# Fitting a minibinder to the tyrosines and arginines of a cyanovirin-N domain

How does a small helical protein settle against a surface that is part aromatic, part charged and part bare backbone? That is the problem posed by this site on a cyanovirin-N domain-containing protein from Podosporaceae. Its strands display tyrosines, leucines and long, positively charged arginines, while neighbouring loops expose peptide groups that need hydrogen-bond partners once water is displaced.

Target sequence: MQLSTLLVGALSLLAPGASAWSLTGYMDVQNCNVQSQSNYRIIEGASNLNSCFNFQQSMPGTSCRAYSNGGLNYGTCTSPGPAGPISVRARGTCRVYAEPNCQGTSKLVNHLQCAQLPGPMLIIPYQIVNSFTCTGK

Starting minibinder, 76 residues: DDDDDDDDEEVRALYNQLMSSKDGFALLAKAAKAYRANPKSKRFSSITHYMIAKYILTEKQFKKLLALFLAKEAAQ

The two are predicted to dock like this:
């Protein structure tokens, strides 16, 4: 089967240990409800890479891919990048934070669960994630 | 070892979930159709990326998921 040709090449630098955690950040949808025009990023790291990472900054040691139009267009993440996501989902276990440097309001993101930081008002029920840390499963 | 077993269980569970829902089945069928037409196409890669993002799959898991669907089609 040739399923691997395109996708494997993009991630082969991390393949020997397989990524132990990933964080998918959905830039423009709540509740991880990805749409055909959505923008999102997938950030991956080895299980022992447990440092704090900041959106809008480089994330040394990670693999980061940015997707637009629901995955039709994609590339490596730029640094500095756009503002952080409004909803996230993890493989492994992550914690997301409202402020840079893993500060402020935070929420645990369990394996395969979607999370949002609480917003300031009922009609604005989310905050942008500015930083995160993850551990492998 | 345990990670591979967990991947298989996660993929099998998702496969059953998708096959039991109208939208899930349609996505799998669309992915399979695009794969058969040209696995190197932007159409296939776009559907692949969308499903990975929607269901939080690894690339390995997506390949297994698609293989399950293709095998079921071939058996019919």

In the starting model, the binder's third helix lays His49, Tyr50, Ala53 and Lys54 across the target's tyrosines and adjacent loops. Binder Asp7 and Glu10 in helix 1, Ile56 and Thr58 in the loop after helix 3, and Gln61 in helix 4 gather around target Arg91.

Every structure and binding outcome here is a computed prediction, with no laboratory measurement behind it. Each mutant is compared with the parent sequence, meaning the best design at that point, and substitutions are always in the binder.

## 1. Ile56Gly

On a quick pass, Ile56Gly seems to help predicted binding greatly. The isoleucine, in the loop after helix 3, rests against target Thr24, Arg89, Arg91 and Leu112. Glycine gives up that packing but keeps the backbone hydrogen bond to Arg91, and the binder shifts its position.

Contact is not always a benefit: the branched side chain may prop the surfaces apart, or glycine may let the loop bend more comfortably. This mutant becomes the parent sequence.

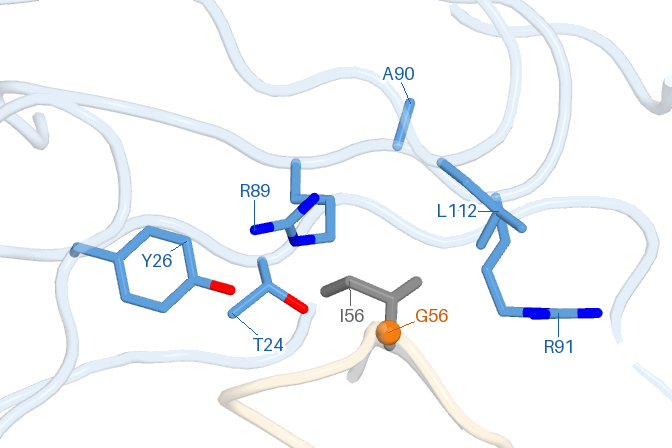
Ile56Gly, with the old side chain in gray, the new residue in orange, and target residues including Thr24, Arg89, Arg91 and Leu112 in blue. Each close-up shows one of several predicted models, with close polar atoms joined by dashes; some don't hold up in repeat predictions, and the text doesn't count them.

## 2. Glu10Gln

As long as Glu10Gln is included, the binder is predicted to fall far behind the parent sequence. From helix 1, Glu10 forms salt bridges with target Arg91 and Lys137, and lies against target His111 while hydrogen-bonding to it. With glutamine, the model finds no reliable placement for the binder.

Glutamine has nearly the same shape and can still form hydrogen bonds, so the missing negative charge is the likely cause. Glu10 stays.

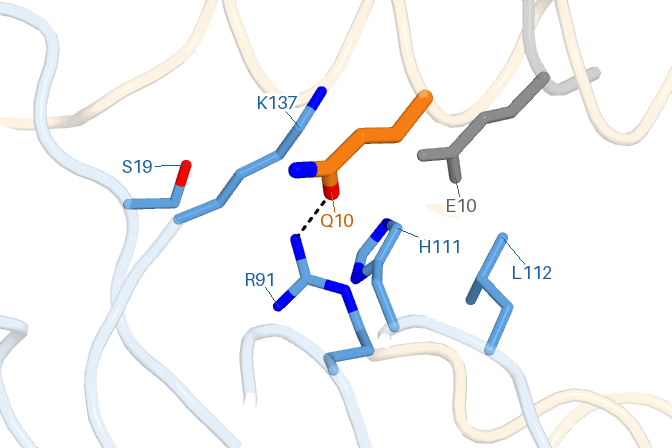
Glu10Gln beside target Arg91, His111, Leu112 and Lys137.

## 3. Glu10Val

If Glu10Val were made, binding would be expected to suffer severely. Short, branched and nonpolar, valine can reproduce neither the salt bridges to target Arg91 and Lys137 nor the side-chain hydrogen bond to His111, and the modelled complex becomes uncertain. Both a polar and a nonpolar neutral residue fall short, strengthening the case for a carboxylate. The parent sequence is unchanged.

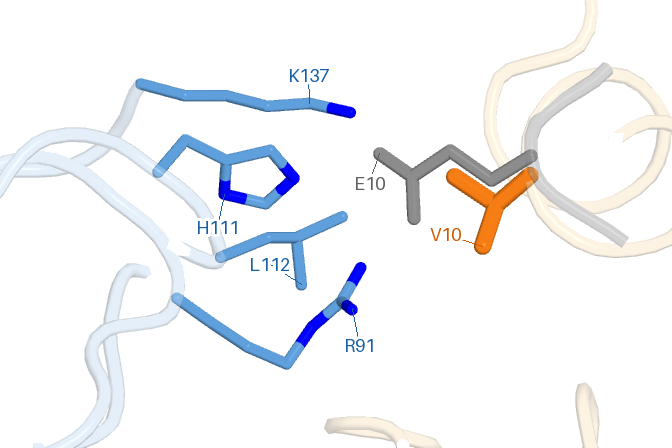
Glu10Val laid onto the parent's pose, near target Arg91, His111, Leu112 and Lys137.

## 4. Asp1Tyr and His49Tyr

A first look at Asp1Tyr with His49Tyr shows a large loss in predicted binding. Asp1, at the binder's tip, has no lasting target contact. His49 in helix 3 nestles among target Tyr67, Gly71 and Tyr74, hydrogen-bonds to the Gly71 backbone, and makes a backbone hydrogen bond with target Tyr40.

The mutant has no dependable binding arrangement. A larger ring at position 49 is the natural suspect, although the paired substitutions cannot be separated here. Neither is kept.

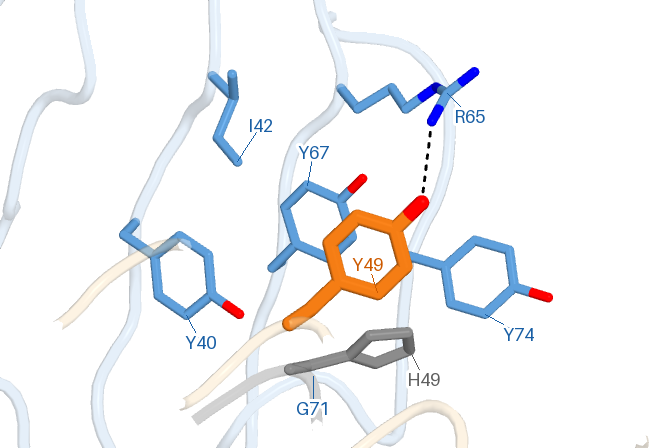
His49Tyr among target Tyr40, Tyr67, Gly71 and Tyr74.

## 5. Gly56Tyr

With Gly56Tyr in place, the binder is expected to underperform the parent sequence by a wide margin. Glycine offers only its backbone hydrogen bond to target Arg91, yet with tyrosine the binder no longer docks convincingly. Isoleucine and tyrosine both fare much worse than glycine, suggesting that this loop needs either clearance or unusual backbone freedom. Gly56 remains.

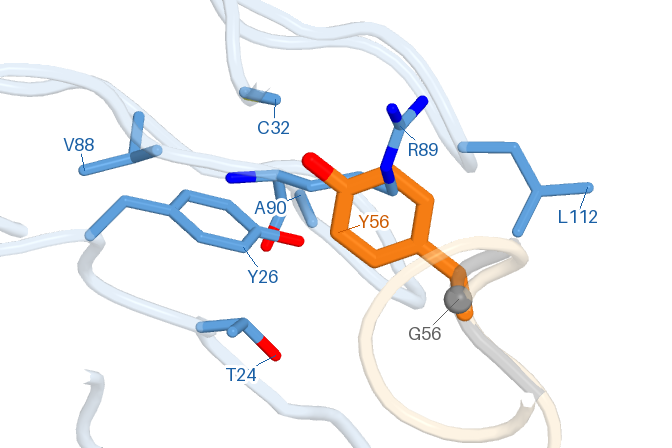
Gly56Tyr laid onto the parent's pose, with target Thr24, Tyr26, Arg89 and Leu112.

## 6. Ala71Lys

If Ala71Lys were made, the model suggests, binding would probably improve. Neither alanine nor lysine at this helix 4 position makes sustained contact with the target, so the contacts do not explain the gain. An indirect effect on the binder's own helix or surface charge is possible. Lys71 joins Gly56 in the parent sequence.

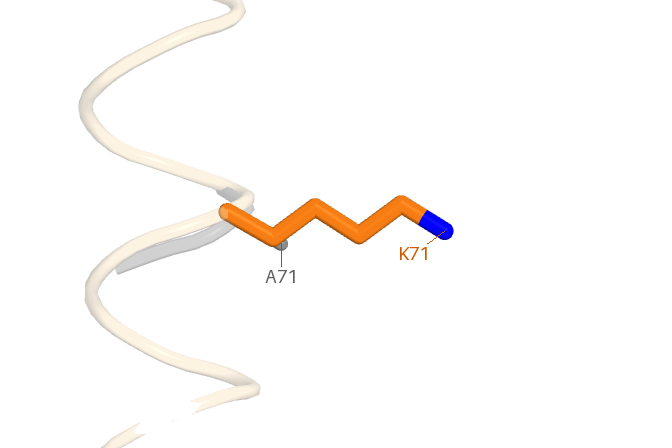
Ala71Lys, with no target residue near enough to be drawn.

## 7. Leu57Asn and Gln61Glu

A quick check of Leu57Asn with Gln61Glu points to weaker predicted binding. Loop position 57 only grazes target Arg91 before and after. In helix 4, position 61 exchanges its hydrogen bond to that arginine for a salt bridge, while binder Asp7 loses its own salt bridge there.

The added acid may simply compete for an arginine that already has partners, or losing leucine may unsettle the loop. This pair cannot distinguish those explanations, and both substitutions are dropped.

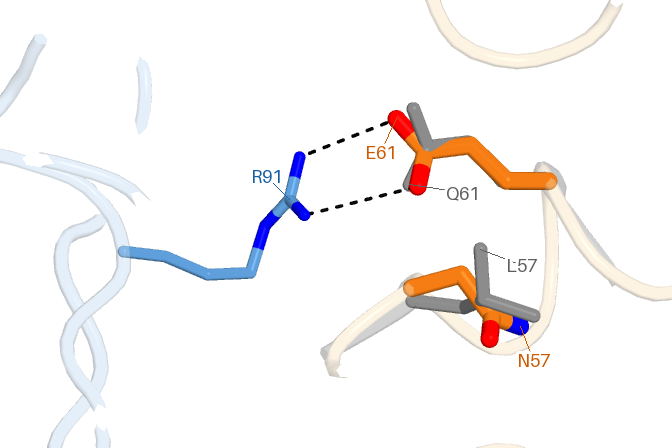
Gln61Glu and Leu57Asn near target Arg91, with the old binder laid onto the new pose.

## 8. Ser46Lys and Lys63Val

As long as it carries Ser46Lys and Lys63Val, the binder is predicted to outbind the parent sequence. Ser46 in helix 3 touches only target Leu72. Lysine keeps that contact, lies along target Gly70, and hydrogen-bonds to the backbones of target Ser36 and Asn69. In helix 4, position 63 goes from no stable contact to brushing target Leu7 and Leu11, and the binder's placement shifts.

Lysine's long arm and amino tip suit exposed loop carbonyls, though this mutant alone cannot assign the credit. Both substitutions are carried forward.

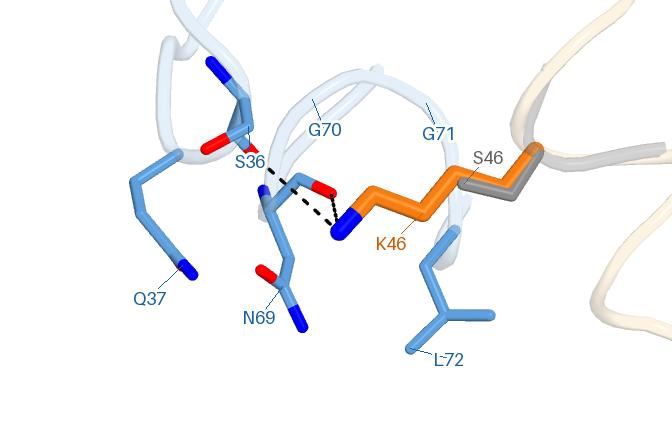
Ser46Lys with target Ser36, Asn69, Gly70 and Leu72, the old binder laid onto the new pose.

## 9. His49Asp and Tyr55Asn

If His49Asp and Tyr55Asn were made together, predicted binding would be badly compromised. Both sit in helix 3, where His49 fits against target Tyr67, Gly71 and Tyr74, and Tyr55 just skims target Leu112. The mutant cannot be placed with confidence.

Aspartate would put a short, water-seeking charge where a ring lies among aromatics, a plausible penalty, but losing Tyr55 could also matter. The parent sequence stands.

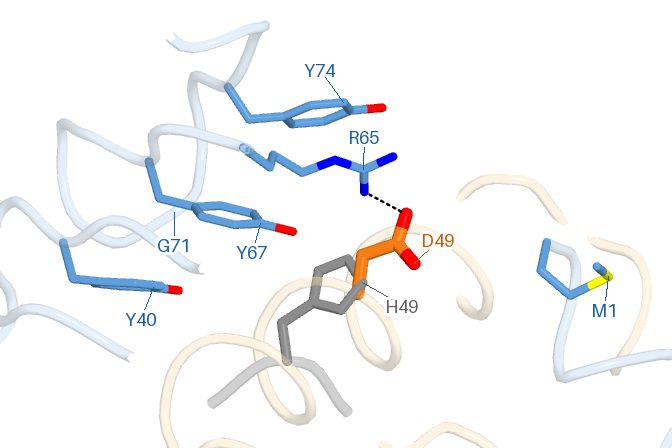
His49Asp with target Tyr40, Arg65, Tyr67, Gly71 and Tyr74.

## 10. Lys54Gln

On a quick pass, Lys54Gln seems to hurt modelled binding. Lys54 in helix 3 leans on target Val34. Glutamine instead hydrogen-bonds to the Val34 backbone and makes a backbone hydrogen bond with target Arg89. Elsewhere, binder Glu59 gains a salt bridge to target Arg65, while binder Tyr50 loses contact with target Gln35.

New polar bonds must repay the cost of shedding water, and these may not make up for the lost packing. Lys54 is retained.

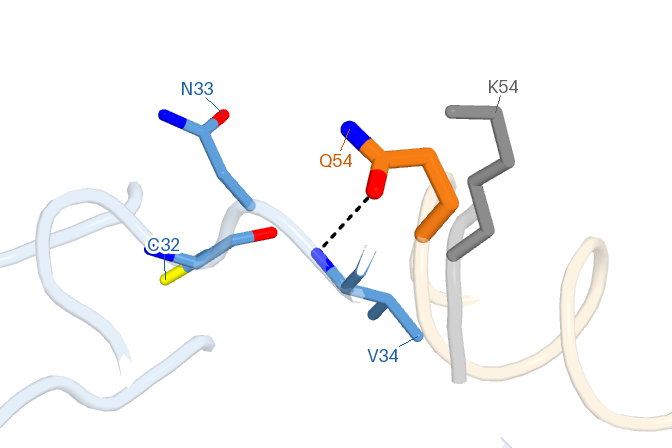
Lys54Gln beside target Cys32, Asn33 and Val34.

## 11. Lys46Ser and Lys71Ala

With Lys46Ser and Lys71Ala included, the binder is predicted to trail the parent sequence. Serine still meets target Leu72 but loses the contact with Gly70 and the hydrogen bonds to Ser36 and Asn69. Binder Tyr50 also parts from target Gln35, while position 71 stays off the interface.

Since Lys71 helped on its own in mutant 6, either reversal could contribute. Both lysines stay.

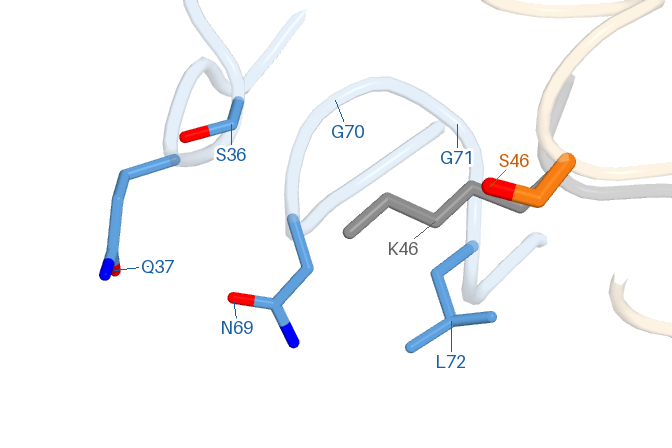
Lys46Ser near target Ser36, Asn69, Gly70 and Leu72.

## 12. Thr58Val

If Thr58Val were made, predicted binding would be essentially untouched. Both residues sit against target Arg91 from the loop before helix 4. Valine resembles threonine in shape, with a methyl replacing the hydroxyl, so that hydroxyl appears dispensable. With no clear gain, the parent sequence keeps Thr58.

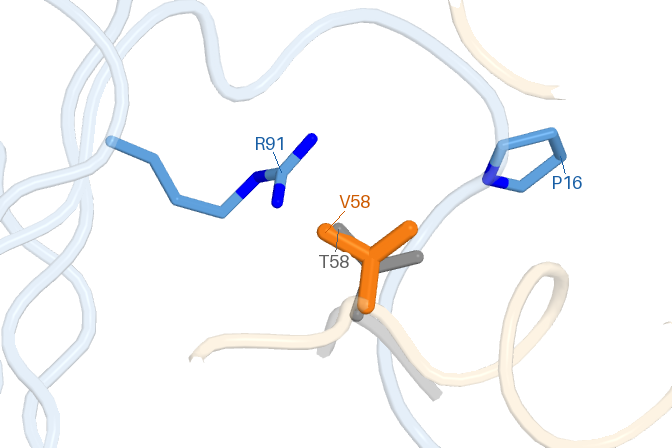
Thr58Val with target Pro16 and Arg91.

## 13. Asp7Glu

At first look, Asp7Glu seems binding-neutral in the model. The helix 1 aspartate forms a salt bridge with target Arg91, whereas the longer glutamate makes only glancing contact. Binder Glu10 also loses its salt bridge to target Lys137.

These particular pairings seem to matter little, perhaps because the nearby negative charge is preserved. The substitution is not adopted.

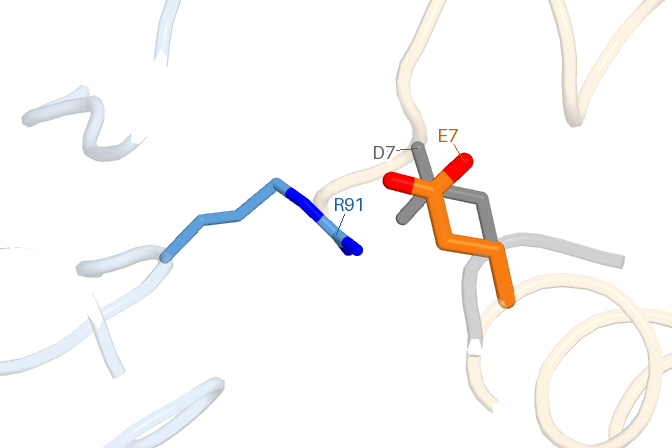
Asp7Glu beside target Arg91.

## 14. Ala53Val

As long as Ala53Val is present, the binder is expected to bind far more weakly than the parent sequence. Ala53 in helix 3 tucks against target Tyr40 and makes a backbone hydrogen bond with target Tyr26. With valine, no trustworthy complex emerges.

Such a close approach probably leaves no room for extra methyl groups, and valine is also less comfortable in helices. Ala53 stays.

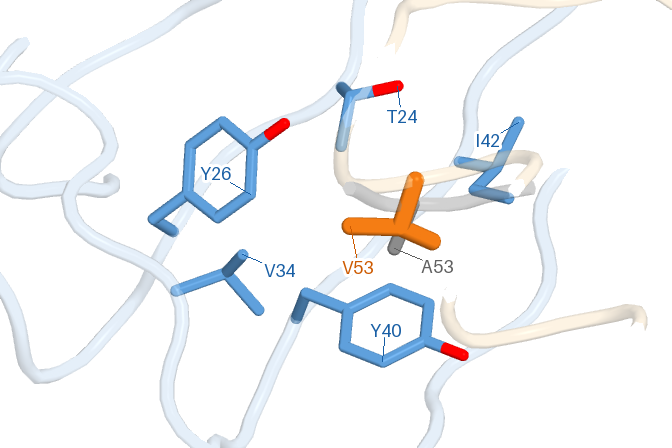
Ala53Val among target Thr24, Tyr26, Val34, Tyr40 and Ile42.

## 15. Tyr15Phe

If Tyr15Phe were made, computed binding would probably stay about the same. Neither ring at this helix 1 position engages the target consistently, so removing the hydroxyl costs no evident interface bond. The parent sequence keeps its tyrosine.

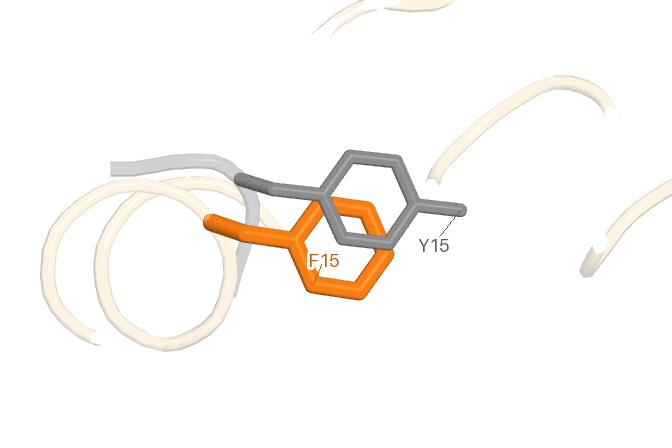
Tyr15Phe, with no target residue within drawing range.

## 16. His49Tyr and Lys60Val

A quick check of His49Tyr with Lys60Val shows predicted binding falling steeply. Lys60 in helix 4 has no regular target partner, while His49 fits among target Tyr67, Gly71 and Tyr74. The mutant's position on the target is unresolved.

Every mutant replacing His49 has now fared much worse, each with a different companion substitution. That implicates histidine's compact, hydrogen-bonding ring without isolating it. Neither substitution is kept.

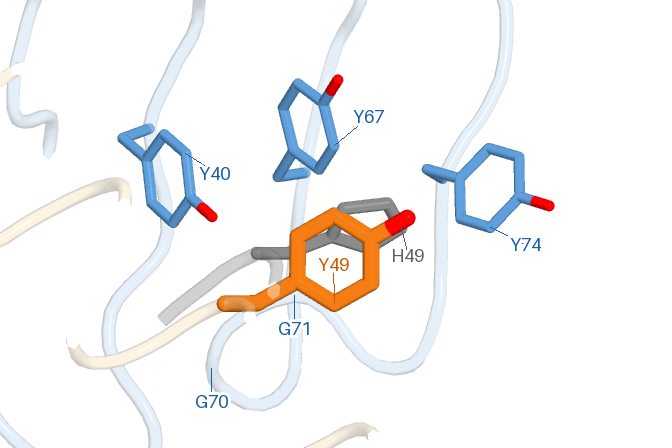
His49Tyr with target Tyr40, Tyr67, Gly70, Gly71 and Tyr74.

## 17. Lys46Ser

With Lys46Ser alone, the binder is predicted to underperform the parent sequence. Serine again retains target Leu72 but cannot reach Gly70 or the backbones of Ser36 and Asn69. Because binder Val63 and Lys71 are unchanged, the loss belongs to position 46, most likely through lysine's ability to span the target's loops. Lys46 remains.

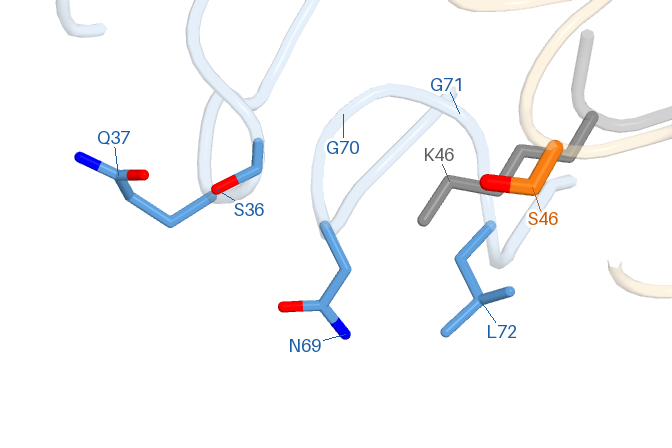
Lys46Ser alongside target Ser36, Asn69, Gly70 and Leu72.

## 18. Lys60Ile

If Lys60Ile were made, binding would be expected to change little. Where lysine has no settled contact, isoleucine meets target Leu7, and binder Glu10 picks up packing against target Leu112. These additions may be too peripheral to matter, and the substitution is left out.

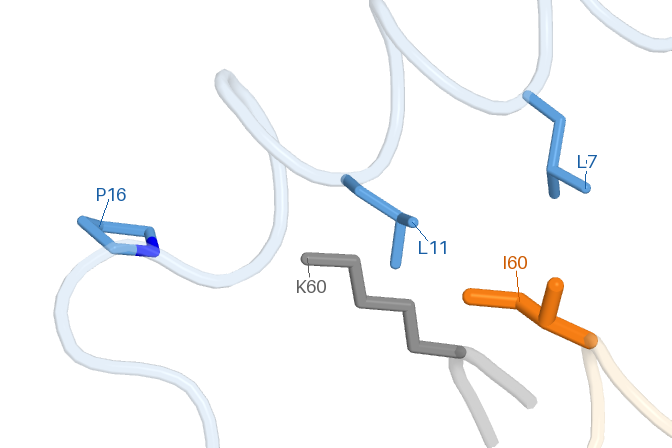
Lys60Ile near target Leu7, Leu11 and Pro16.

## What this target wants from a binder

The best design is mutant 8, which carries Ser46Lys, Ile56Gly, Lys63Val and Ala71Lys. It is predicted to bind far better than the starting design, with a confidently modelled interface.

Final sequence: DDDDDDDDEEVRALYNQLMSSKDGFALLAKAAKAYRANPKSKRFSKITHYMIAKYGLTEKQFVKLLALFLKKEAAQ

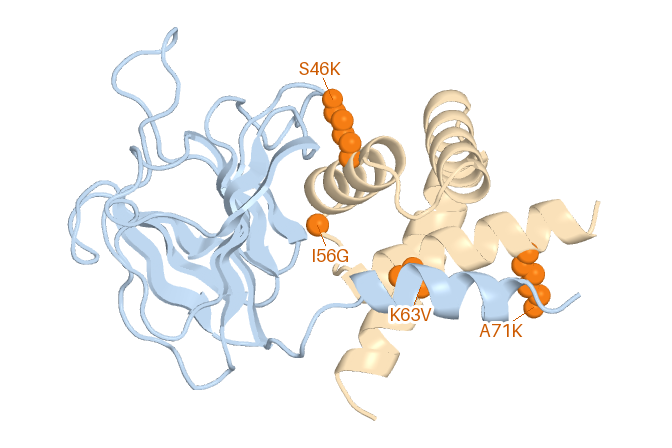
The whole final complex, with the target in pale blue, the binder in pale orange, and side chains that differ from the start as orange spheres.

The predictions favor a third helix that sits close against the target's tyrosines. On the binder, that means a small alanine at 53 and, judging from paired substitutions, histidine at 49. Lysine is preferred at 46, where it reaches the backbones of target Ser36 and Asn69, and at 54, where it joins binder Tyr50 against target Val34.

Around target Arg91, they favor a negatively charged glutamate at binder position 10 and glycine at 56, with Asp7 and Gln61 as further polar partners. Position 7 tolerates either acid, and 58 accepts threonine or valine. Lys71 helps for reasons the contacts do not reveal, while the separate value of Val63 is unknown.

The predictions argue against neutralizing Glu10, adding bulk at 53 or 56, shortening Lys46 and, less certainly, replacing His49. Extra contacts alone are a poor guide: the modelled site favors a close fit, with charged side chains placed where suitable partners are available.